# Mutational analysis of a nanobody designed against a YCII-related protein

Target, a YCII-related domain-containing protein from Chloroflexota: MGSFSEVPLPDFIYLIHPLREGFFENPTEEENTAMEEHFQYLKTGMHTGQVVLAGPCLDDTFGLVVFQAQDETSAHAFMMEDPSIQKNVMMAELHPFRISLLGTR

Starting nanobody (VHH): EVQLQASGGGFVQPGGSLRLSCAASGYTGSIYAIGWFRQAPGKEREFVSAINLYGLGTTYYADSVKGRFTISRDNSKNTVYLQMNSLRAEDTATYYCAPFLRGSRVGGARGPDYWGQGTQVTVSS

Modelled complex:
């Protein structure tokens, strides 16, 4: 059973960085709540197939989201809906990307 | 080393406007955004606005300034502007601009002592 709508969407990444210096050492309740909502946002995106992988650098340098969108405008909209960014906890940088290799764990 | 110079502050009546400038000099290849922060006496420094220096030039605004402030950049002059309209007494503060650096744990958290002096904005009737 085939699908005639199987043209792959372009890949993008966004990296997130905290805006406040004390975020990692002493997060506020508001910051913790925003990051919980951020996690749920990404879980929903993974469940729908839009998010390919996500996670933080364990040395605290950035968080990473690899995802798919139709174009840069759509990718930007997806990133800006992330609660961590909407609530001014995180700032992001968006980049077009290509998943050239994807392994299994 | 990158250096940022904030300017354009002044005295203005409520409802008035000011335009702040943040001029960048030096090597800027590690900067992905420039942001504005402000600090009133006795208060903690707070985020105001930021703009990405690549791609679509994504803009970010604190809720308290959305719809009143507009951030922009002039690529030819390595300058970021903050147009502040409909100013209110609570906007009175020293305004600082700061870089967001790739590879850093926290972008603008290094504060004005690291990136230079701020510019005073005073809104008074």
């Amino acid at each position: 059973m085939g699908s005639f709508s199987e043209v792959p969407l372009p890949d993008f990444i966004y990296l997130i960085h905290p805006l406040r210096e004390g975020f990692f050492e002493n997060p506020t309740e508001e910051e913790n709540t925003a990051m919980e909502e951020h996690f749920q946002y990404l879980k929903t995106g993974m469940h729908t197939g839009q998010v390919v992988l996500a996670g933080p650098c364990l040395d605290d340098t950035f968080g990473l989201v690899v995802f798919q969108a139709q174009d840069e405008t759509s990718a930007h909209a997806f990133m800006m809906e992330d609660p961590s960014i909407q609530k001014n906890v995180m700032m992001a940088e968006l980049h077009p990307f290509r998943i050239s290799l994807l392994g299994t764990r | 080393e990158v250096q940022l110079q904030a300017s354009g502050g002044g005295f203005v009546q409520p409802g008035g406007s000011l335009r702040l400038s943040c001029a960048a000099s030096g090597y800027t290849g590690s900067i992905y955004a420039i942001g504005w922060f402000r600090q009133a006496p006795g208060k903690e420094r707070e985020f105001v606005s930021a703009i990405n220096l690549y791609g679509l030039g994504t803009t970010y605004y604190a809720d308290s300034v959305k719809g009143r402030f507009t951030i922009s950049r002039d690529n030819s002059k390595n300058t970021v502007y903050l147009q502040m309209n409909s100013l209110r007494a609570e906007d009175t503060a020293t305004y600082y601009c700061a870089p967001f650096l790739r590879g850093s744990r926290v972008g603008g958290a290094r504060g004005p002592d690291y990136w230079g002096q701020g510019t005073q904005v005073t809104v008074s009737s």

Residues were numbered sequentially along each chain, without an antibody numbering scheme. The site combined target strand residues (His17, Met91 to His95), loops (Leu19 to Glu21, Asp59 to Phe62) and helical residues (Glu25, Glu72, His76, Met80). Initially, nanobody Phe47 and Phe100 lay against target Leu19, while Asn52 and Tyr60 hydrogen-bonded to the backbone of target Ala92.

All structures and binding effects described here were computed, not observed. Each nanobody mutant was compared with the template, the best design up to that point.

## Gly55Arg + Gly103Thr

Put simply, Gly55Arg + Gly103Thr made the nanobody stick less tightly in the prediction. Gly55 in CDR2 had made no lasting contact, and Gly103 in CDR3 had only grazed target Thr61. The mutant could not be placed reliably on the target, so its contacts offered no explanation.

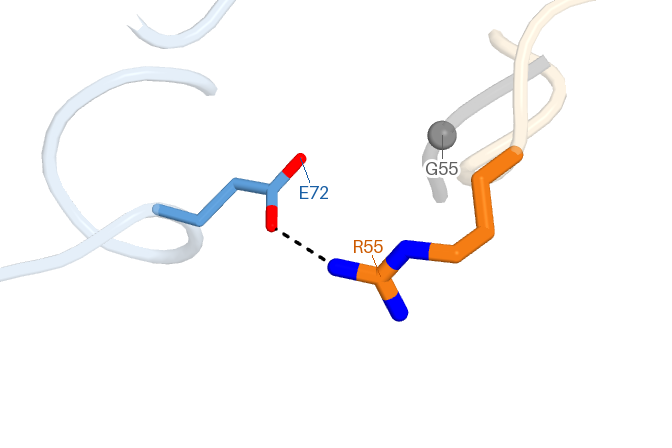
Gly55Arg near target Glu72, with the old side chain in gray, the new one in orange and target residues in blue. Each close-up shows one of several predicted models, with close polar atoms joined by dashes; only those that persist from model to model count as bonds in the text.

## Arg105Leu

Arg105Leu made predicted binding weaker. In CDR3, Arg105 had formed salt bridges with target Glu25 and Asp60. Leucine cannot pair with these carboxylates, which probably explained why no dependable binding geometry emerged.

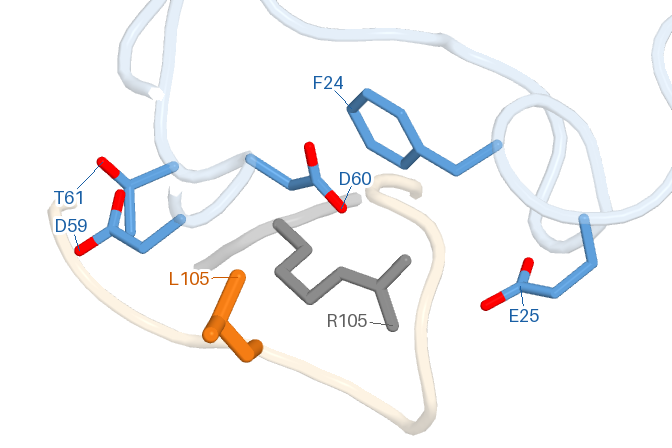
Arg105Leu laid onto the earlier design's pose, near target Phe24, Glu25, Asp60 and Thr61.

## Tyr32Gly + Ala109Pro

The Tyr32Gly + Ala109Pro mutant underperformed the template in modelled binding, and its position was uncertain. Tyr32 in CDR1 had rested against target His17 and Glu93, while Ala109 in CDR3 had brushed target Glu21. Either removing the ring or restricting the backbone with proline could have been responsible.

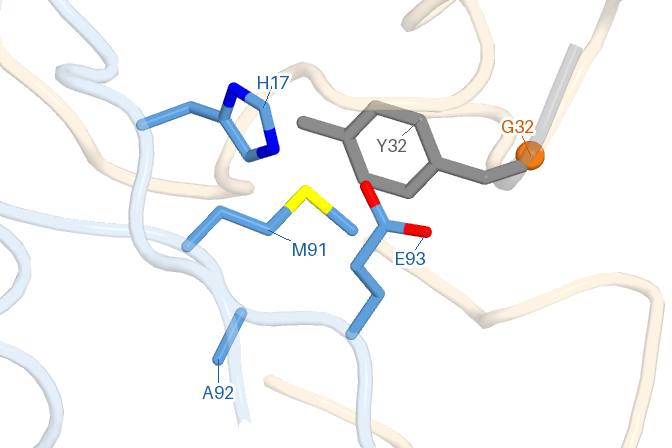
Tyr32Gly laid onto the earlier design's pose, near target His17, Met91, Ala92 and Glu93.

## Ala109Val

Ala109Val was predicted to loosen the nanobody's hold, again leaving no reliable placement. The alanine's faint contact with target Glu21 did not explain this. Together with the proline mutant, the result suggested that the loop suited a small, undemanding residue here.

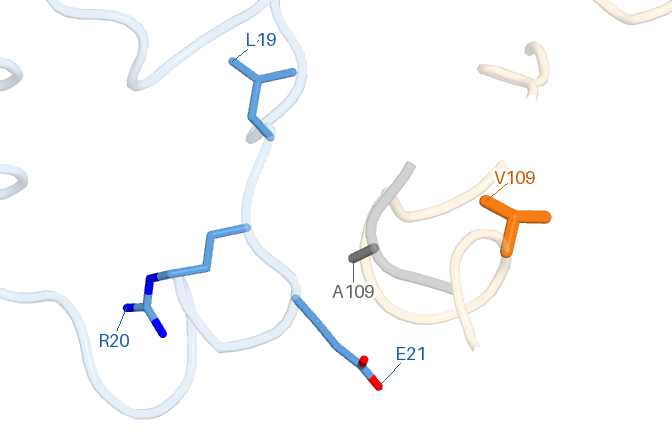
Ala109Val laid onto the earlier design's pose, near target Leu19, Arg20 and Glu21.

## Gly55Arg

Gly55Arg alone weakened computed binding and left the arrangement of the complex in doubt. It was therefore harmful without Gly103Thr. Since the glycine had no consistent partner, its value may have lain in a CDR2 backbone conformation that arginine adopts less readily.

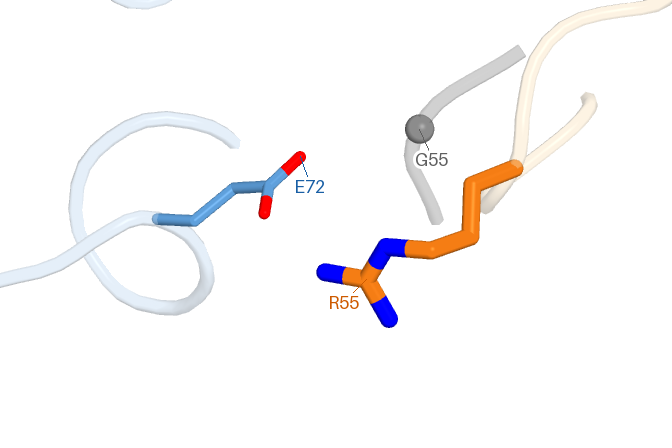
Gly55Arg near target Glu72.

## Tyr32Val + Gly107Pro

The Tyr32Val + Gly107Pro mutant outperformed the template in predicted binding and replaced it. Val32 kept the contact with target Glu93 but gave up His17. In CDR3, where Gly107 had lacked a partner, proline lightly touched target Pro18, Leu19 and Glu21.

The framework contacts also changed. Arg45 gained a salt bridge with target Glu21, and Tyr61 and Asp63 hydrogen-bonded to target Asn88. Meanwhile, Ala33 and Ala50 left target Met91, and Phe47 left target Asn88. A smaller residue at 32 or a stiffer CDR3 may have reseated the nanobody, but neither mutation was tested alone.

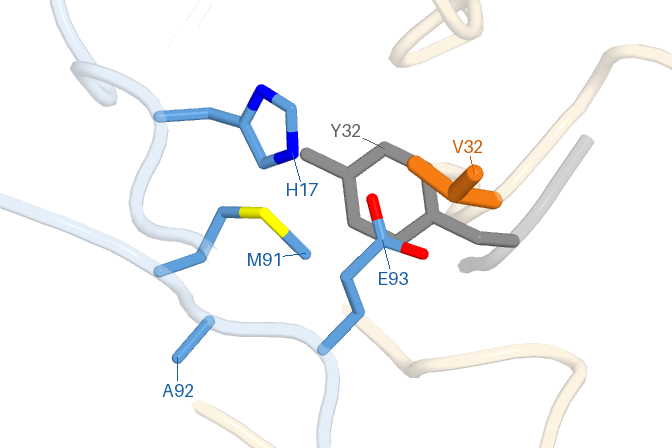
Tyr32Val near target His17, Met91, Ala92 and Glu93.

## Phe100Tyr

Phe100Tyr made the nanobody bind less tightly in the model. The CDR3 ring stayed against target Leu19 and Met91, and its new hydroxyl allowed a hydrogen bond to the Leu19 backbone. Nanobody Tyr60 exchanged target Ile85 for Leu19. The contacts did not clearly explain the decline, although burying a hydroxyl can cost more than one hydrogen bond repays.

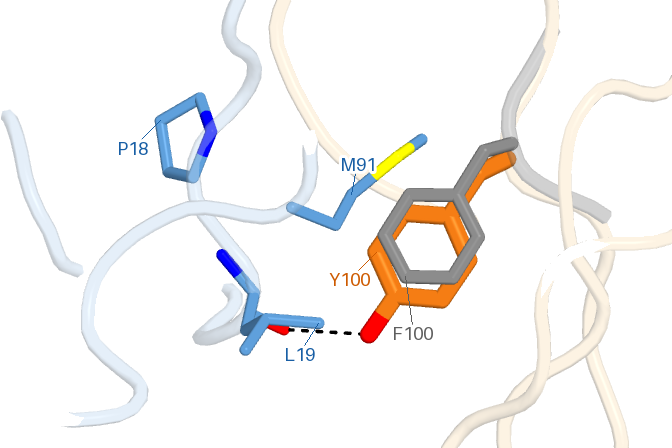
Phe100Tyr near target Pro18, Leu19 and Met91.

## Tyr54His + Val106Tyr

Tyr54His + Val106Tyr made predicted binding stronger, and both were carried forward. Tyr54 in CDR2 had by then only skimmed target His95, and histidine found no regular partner. Val106 in CDR3 had touched target Glu21 and Phe24. Tyrosine extended this to target Pro18, Arg20 and Gly22, and hydrogen-bonded to Glu25 and the backbone of Gly22, Phe23 and Phe24. Its ring and hydroxyl appeared to suit this stretch, although His54 may have contributed.

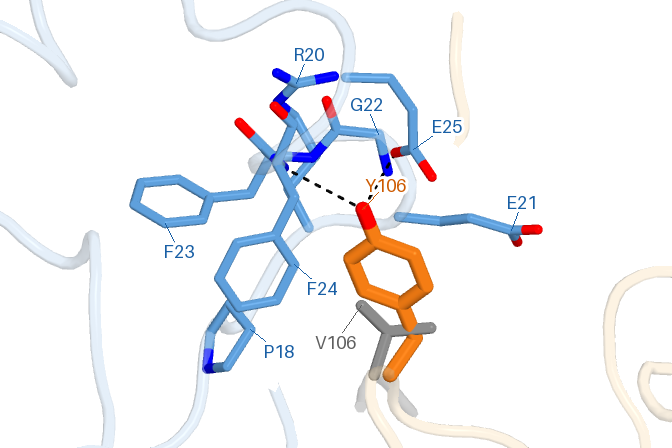
Val106Tyr beside target Pro18 and Arg20 to Glu25.

## Leu56Phe + Tyr106Ser

The Leu56Phe + Tyr106Ser mutant roughly paralleled the template in computed binding and was not adopted. Phe56 in CDR2 lay against target Glu72 and His76, as leucine had. Ser106 kept only target Glu21 and lost all the tyrosine's hydrogen bonds. Either that network mattered less than its extent suggested, or the larger Phe56 compensated.

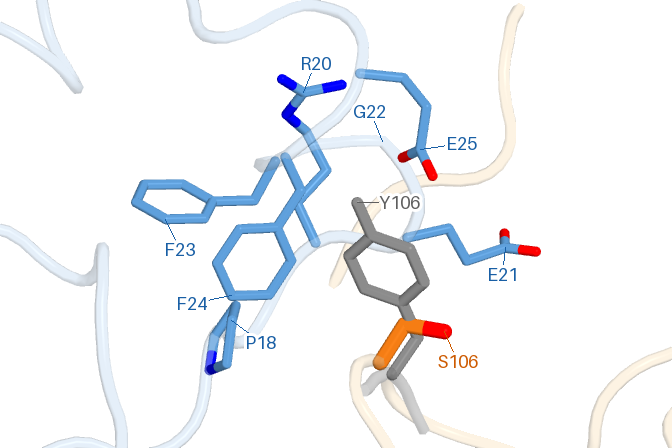
Tyr106Ser beside target Pro18 and Arg20 to Glu25.

## Gly103Asp + Pro107Leu

Gly103Asp + Pro107Leu was expected to make the nanobody stick far less tightly. Asp103 lost the glycine's marginal contact with target Thr61. Leu107 replaced the proline's packing against target Leu19 with a main-chain hydrogen bond to Pro18. Nanobody Phe100 moved from target Leu19 to His17, and Tyr106 lost target Gly22, although Ala33 regained target Met91. CDR3 may have needed the proline's rigidity, or the aspartate may have been repelled near target Asp60.

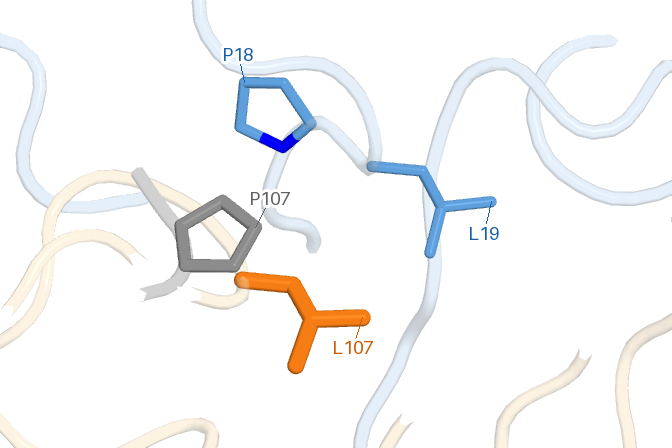
Pro107Leu near target Pro18 and Leu19.

## Tyr106Phe + Pro107Ile

Tyr106Phe + Pro107Ile made modelled binding much weaker. Lacking the hydroxyl, Phe106 formed no hydrogen bonds and kept only target Pro18 and Glu21. Ile107 merely grazed target Pro18 and Leu19. Because serine at 106 had been tolerated alongside Phe56, the lost hydrogen bonds were an incomplete explanation. Removal of Pro107, shared with the preceding mutant, was a plausible cause.

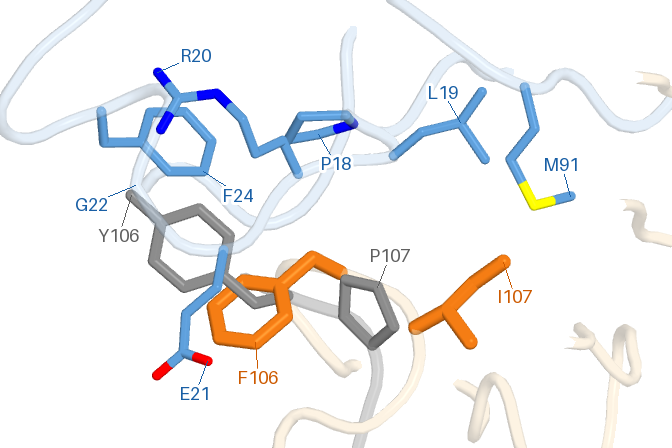
Tyr106Phe + Pro107Ile near target Pro18 to Gly22, Phe24 and Met91.

## Arg102Glu + Gly103Gln

The Arg102Glu + Gly103Gln mutant fell far below the template in predicted binding and had no trustworthy placement. Arg102 in CDR3 had lain against target Leu15 and formed a salt bridge with Glu93, whereas Gly103 had scarcely reached target Thr61. Setting one carboxylate opposite another was the likelier fault, though the glutamine's effect was not separated.

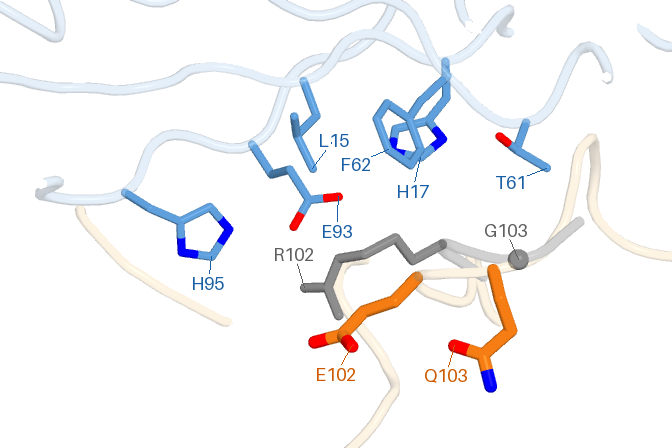
Arg102Glu + Gly103Gln near target Leu15, His17, Thr61, Phe62 and Glu93.

## Leu56Phe + Phe100Tyr + Gly103Asn + Tyr106Ser

Together, Leu56Phe + Phe100Tyr + Gly103Asn + Tyr106Ser tightened predicted binding, giving a new template. Phe56 retained target Glu72 and His76, Asn103 remained at the fringe of target Thr61, and Ser106 had no persistent contact. Tyr100 lay against target Leu19 and hydrogen-bonded to its backbone, but left Met91. Nanobody Pro107 and Trp115 gained target Glu21, while Tyr60 again traded target Ile85 for Leu19.

Since Leu56Phe + Tyr106Ser had been neutral, the gain depended on adding Tyr100, Asn103 or both. Phe100Tyr alone had been unfavorable in an earlier template, suggesting that its effect depended on its neighbors.

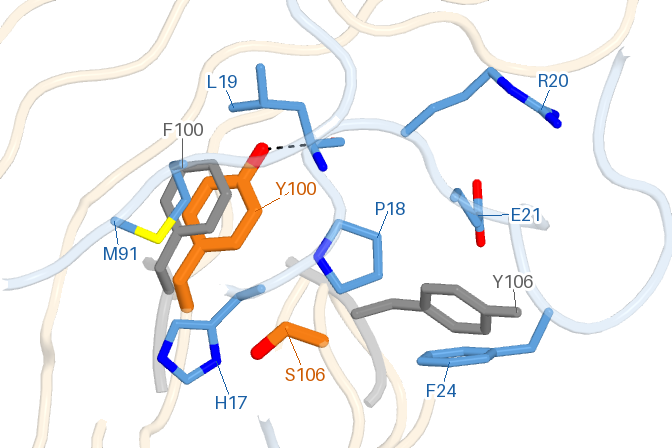
Tyr106Ser + Phe100Tyr near target His17 to Glu21, Phe24 and Met91.

## Thr58Asn + Arg102Glu + Asn103Leu + Ser104Gln

Thr58Asn + Arg102Glu + Asn103Leu + Ser104Gln made computed binding weaker. In CDR2, Asn58 preserved the threonine's hydrogen bond to target His76 and its contact with Met80. Glu102 lost the arginine's contacts with target Leu15, Phe62 and Glu93, and only brushed His17. Leu103 and Gln104 remained peripheral, near target Phe62 and Thr61 respectively. The lost salt bridge to target Glu93 was the most evident liability, although it was not isolated.

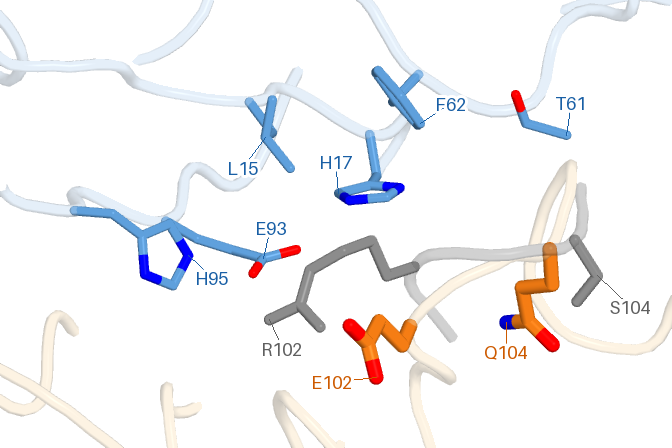
Arg102Glu + Ser104Gln near target Leu15, His17, Thr61, Phe62 and Glu93.

## Phe56Leu + Ser106Val

The Phe56Leu + Ser106Val mutant greatly underperformed the template in modelled binding. Leu56 kept target His76 but lost Glu72, and Val106 added only a glancing contact with target Glu21. The aromatic ring may have covered the target helix better, or valine may have hindered the remodelled CDR3. These modest contact changes did not account for so large a decline.

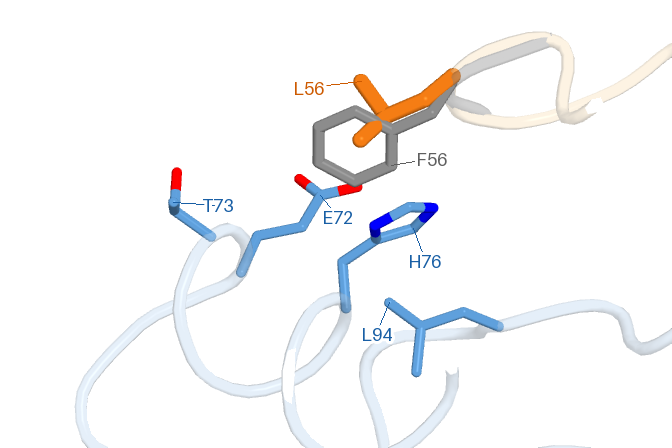
Phe56Leu near target Glu72, Thr73, His76 and Leu94.

## His54Asp

His54Asp was predicted to make the nanobody stick more tightly and was retained. Neither histidine nor aspartate made sustained contact with the target. Elsewhere, Phe56 reached target Leu94, and Arg102 lay closer against target Glu93 while leaving Phe62. The benefit was probably indirect, perhaps because aspartate, which is common in turns, stabilized CDR2.

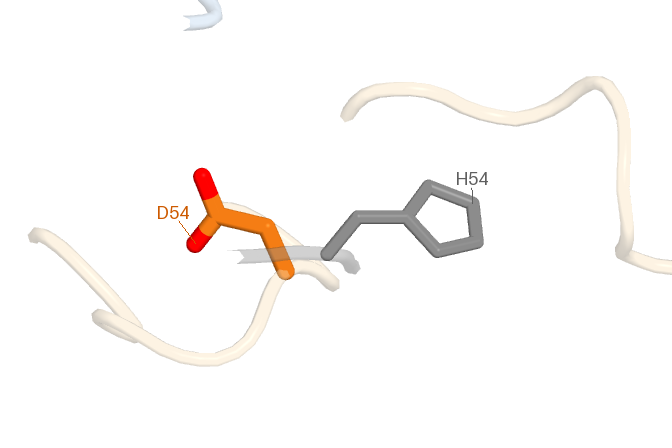
His54Asp, with no target residue close enough to be drawn.

## Thr58Leu

Thr58Leu weakened predicted binding. Leucine maintained the contact with target Met80 but could not hydrogen-bond to His76, and nanobody Ala33 replaced Val32 against target Met91. As asparagine had preserved that hydrogen bond, the position appeared to suit a compact polar side chain.

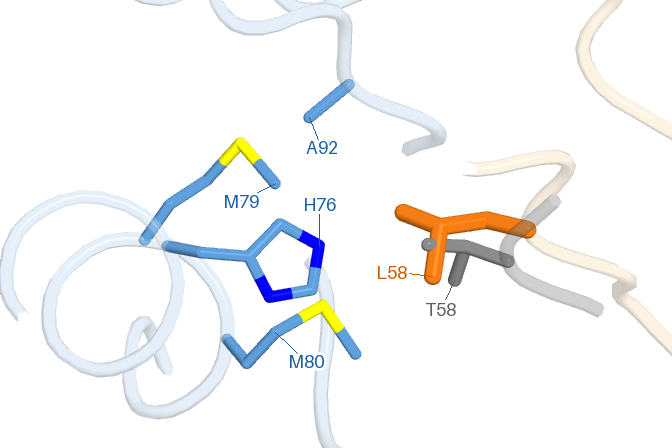
Thr58Leu near target His76, Met79, Met80 and Ala92.

## The resulting design

The best design overall was the His54Asp mutant: EVQLQASGGGFVQPGGSLRLSCAASGYTGSIVAIGWFRQAPGKEREFVSAINLDGFGTTYYADSVKGRFTISRDNSKNTVYLQMNSLRAEDTATYYCAPYLRNSRSPGARGPDYWGQGTQVTVSS

Relative to the start, it carried Tyr32Val + Tyr54Asp + Leu56Phe + Phe100Tyr + Gly103Asn + Val106Ser + Gly107Pro. Its predicted binding was far stronger, and its interface was modelled with confidence.

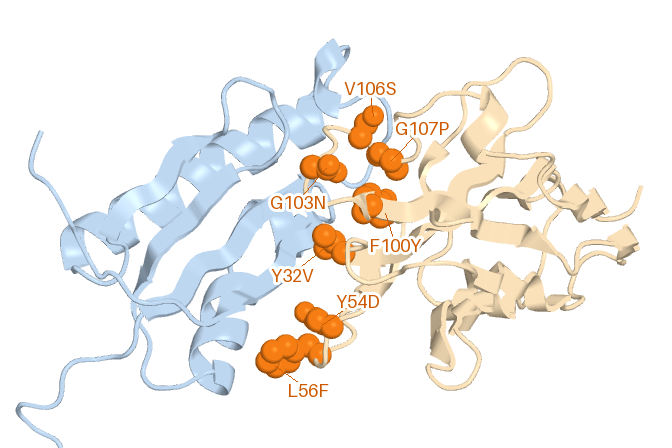
The whole final complex, with the target in pale blue, the nanobody in pale orange and side chains differing from the start as orange spheres.

## What the target asked of a binder

The predictions favored positive charges facing the target's acidic residues: Arg105 against Glu25 and Asp60, Arg102 against Glu93, and Arg45 against Glu21. They also favored aromatic cover for target Leu19, supplied by nanobody Phe47, Tyr60 and Tyr100, the last succeeding only in combination. Nanobody Asn52 and Tyr60 held the backbone of target Ala92, while Val32 met target Met91 and Glu93. Along the target helix bearing Glu72 and His76, the preferred pair was an aromatic residue at 56 and a small hydrogen-bonding residue at 58.

Loop conformation appeared to matter as well. The predictions favored Asp54, Gly55 and Ala109, which made little or no direct contact, and Pro107, although it was never varied alone. Position 106 could be a small serine when Phe56 was present. The changes to avoid were removing or reversing the CDR3 arginine charges, placing leucine at 58, enlarging residues 55 or 109, and probably replacing Pro107. Additional contacts alone did not reliably signal stronger predicted binding.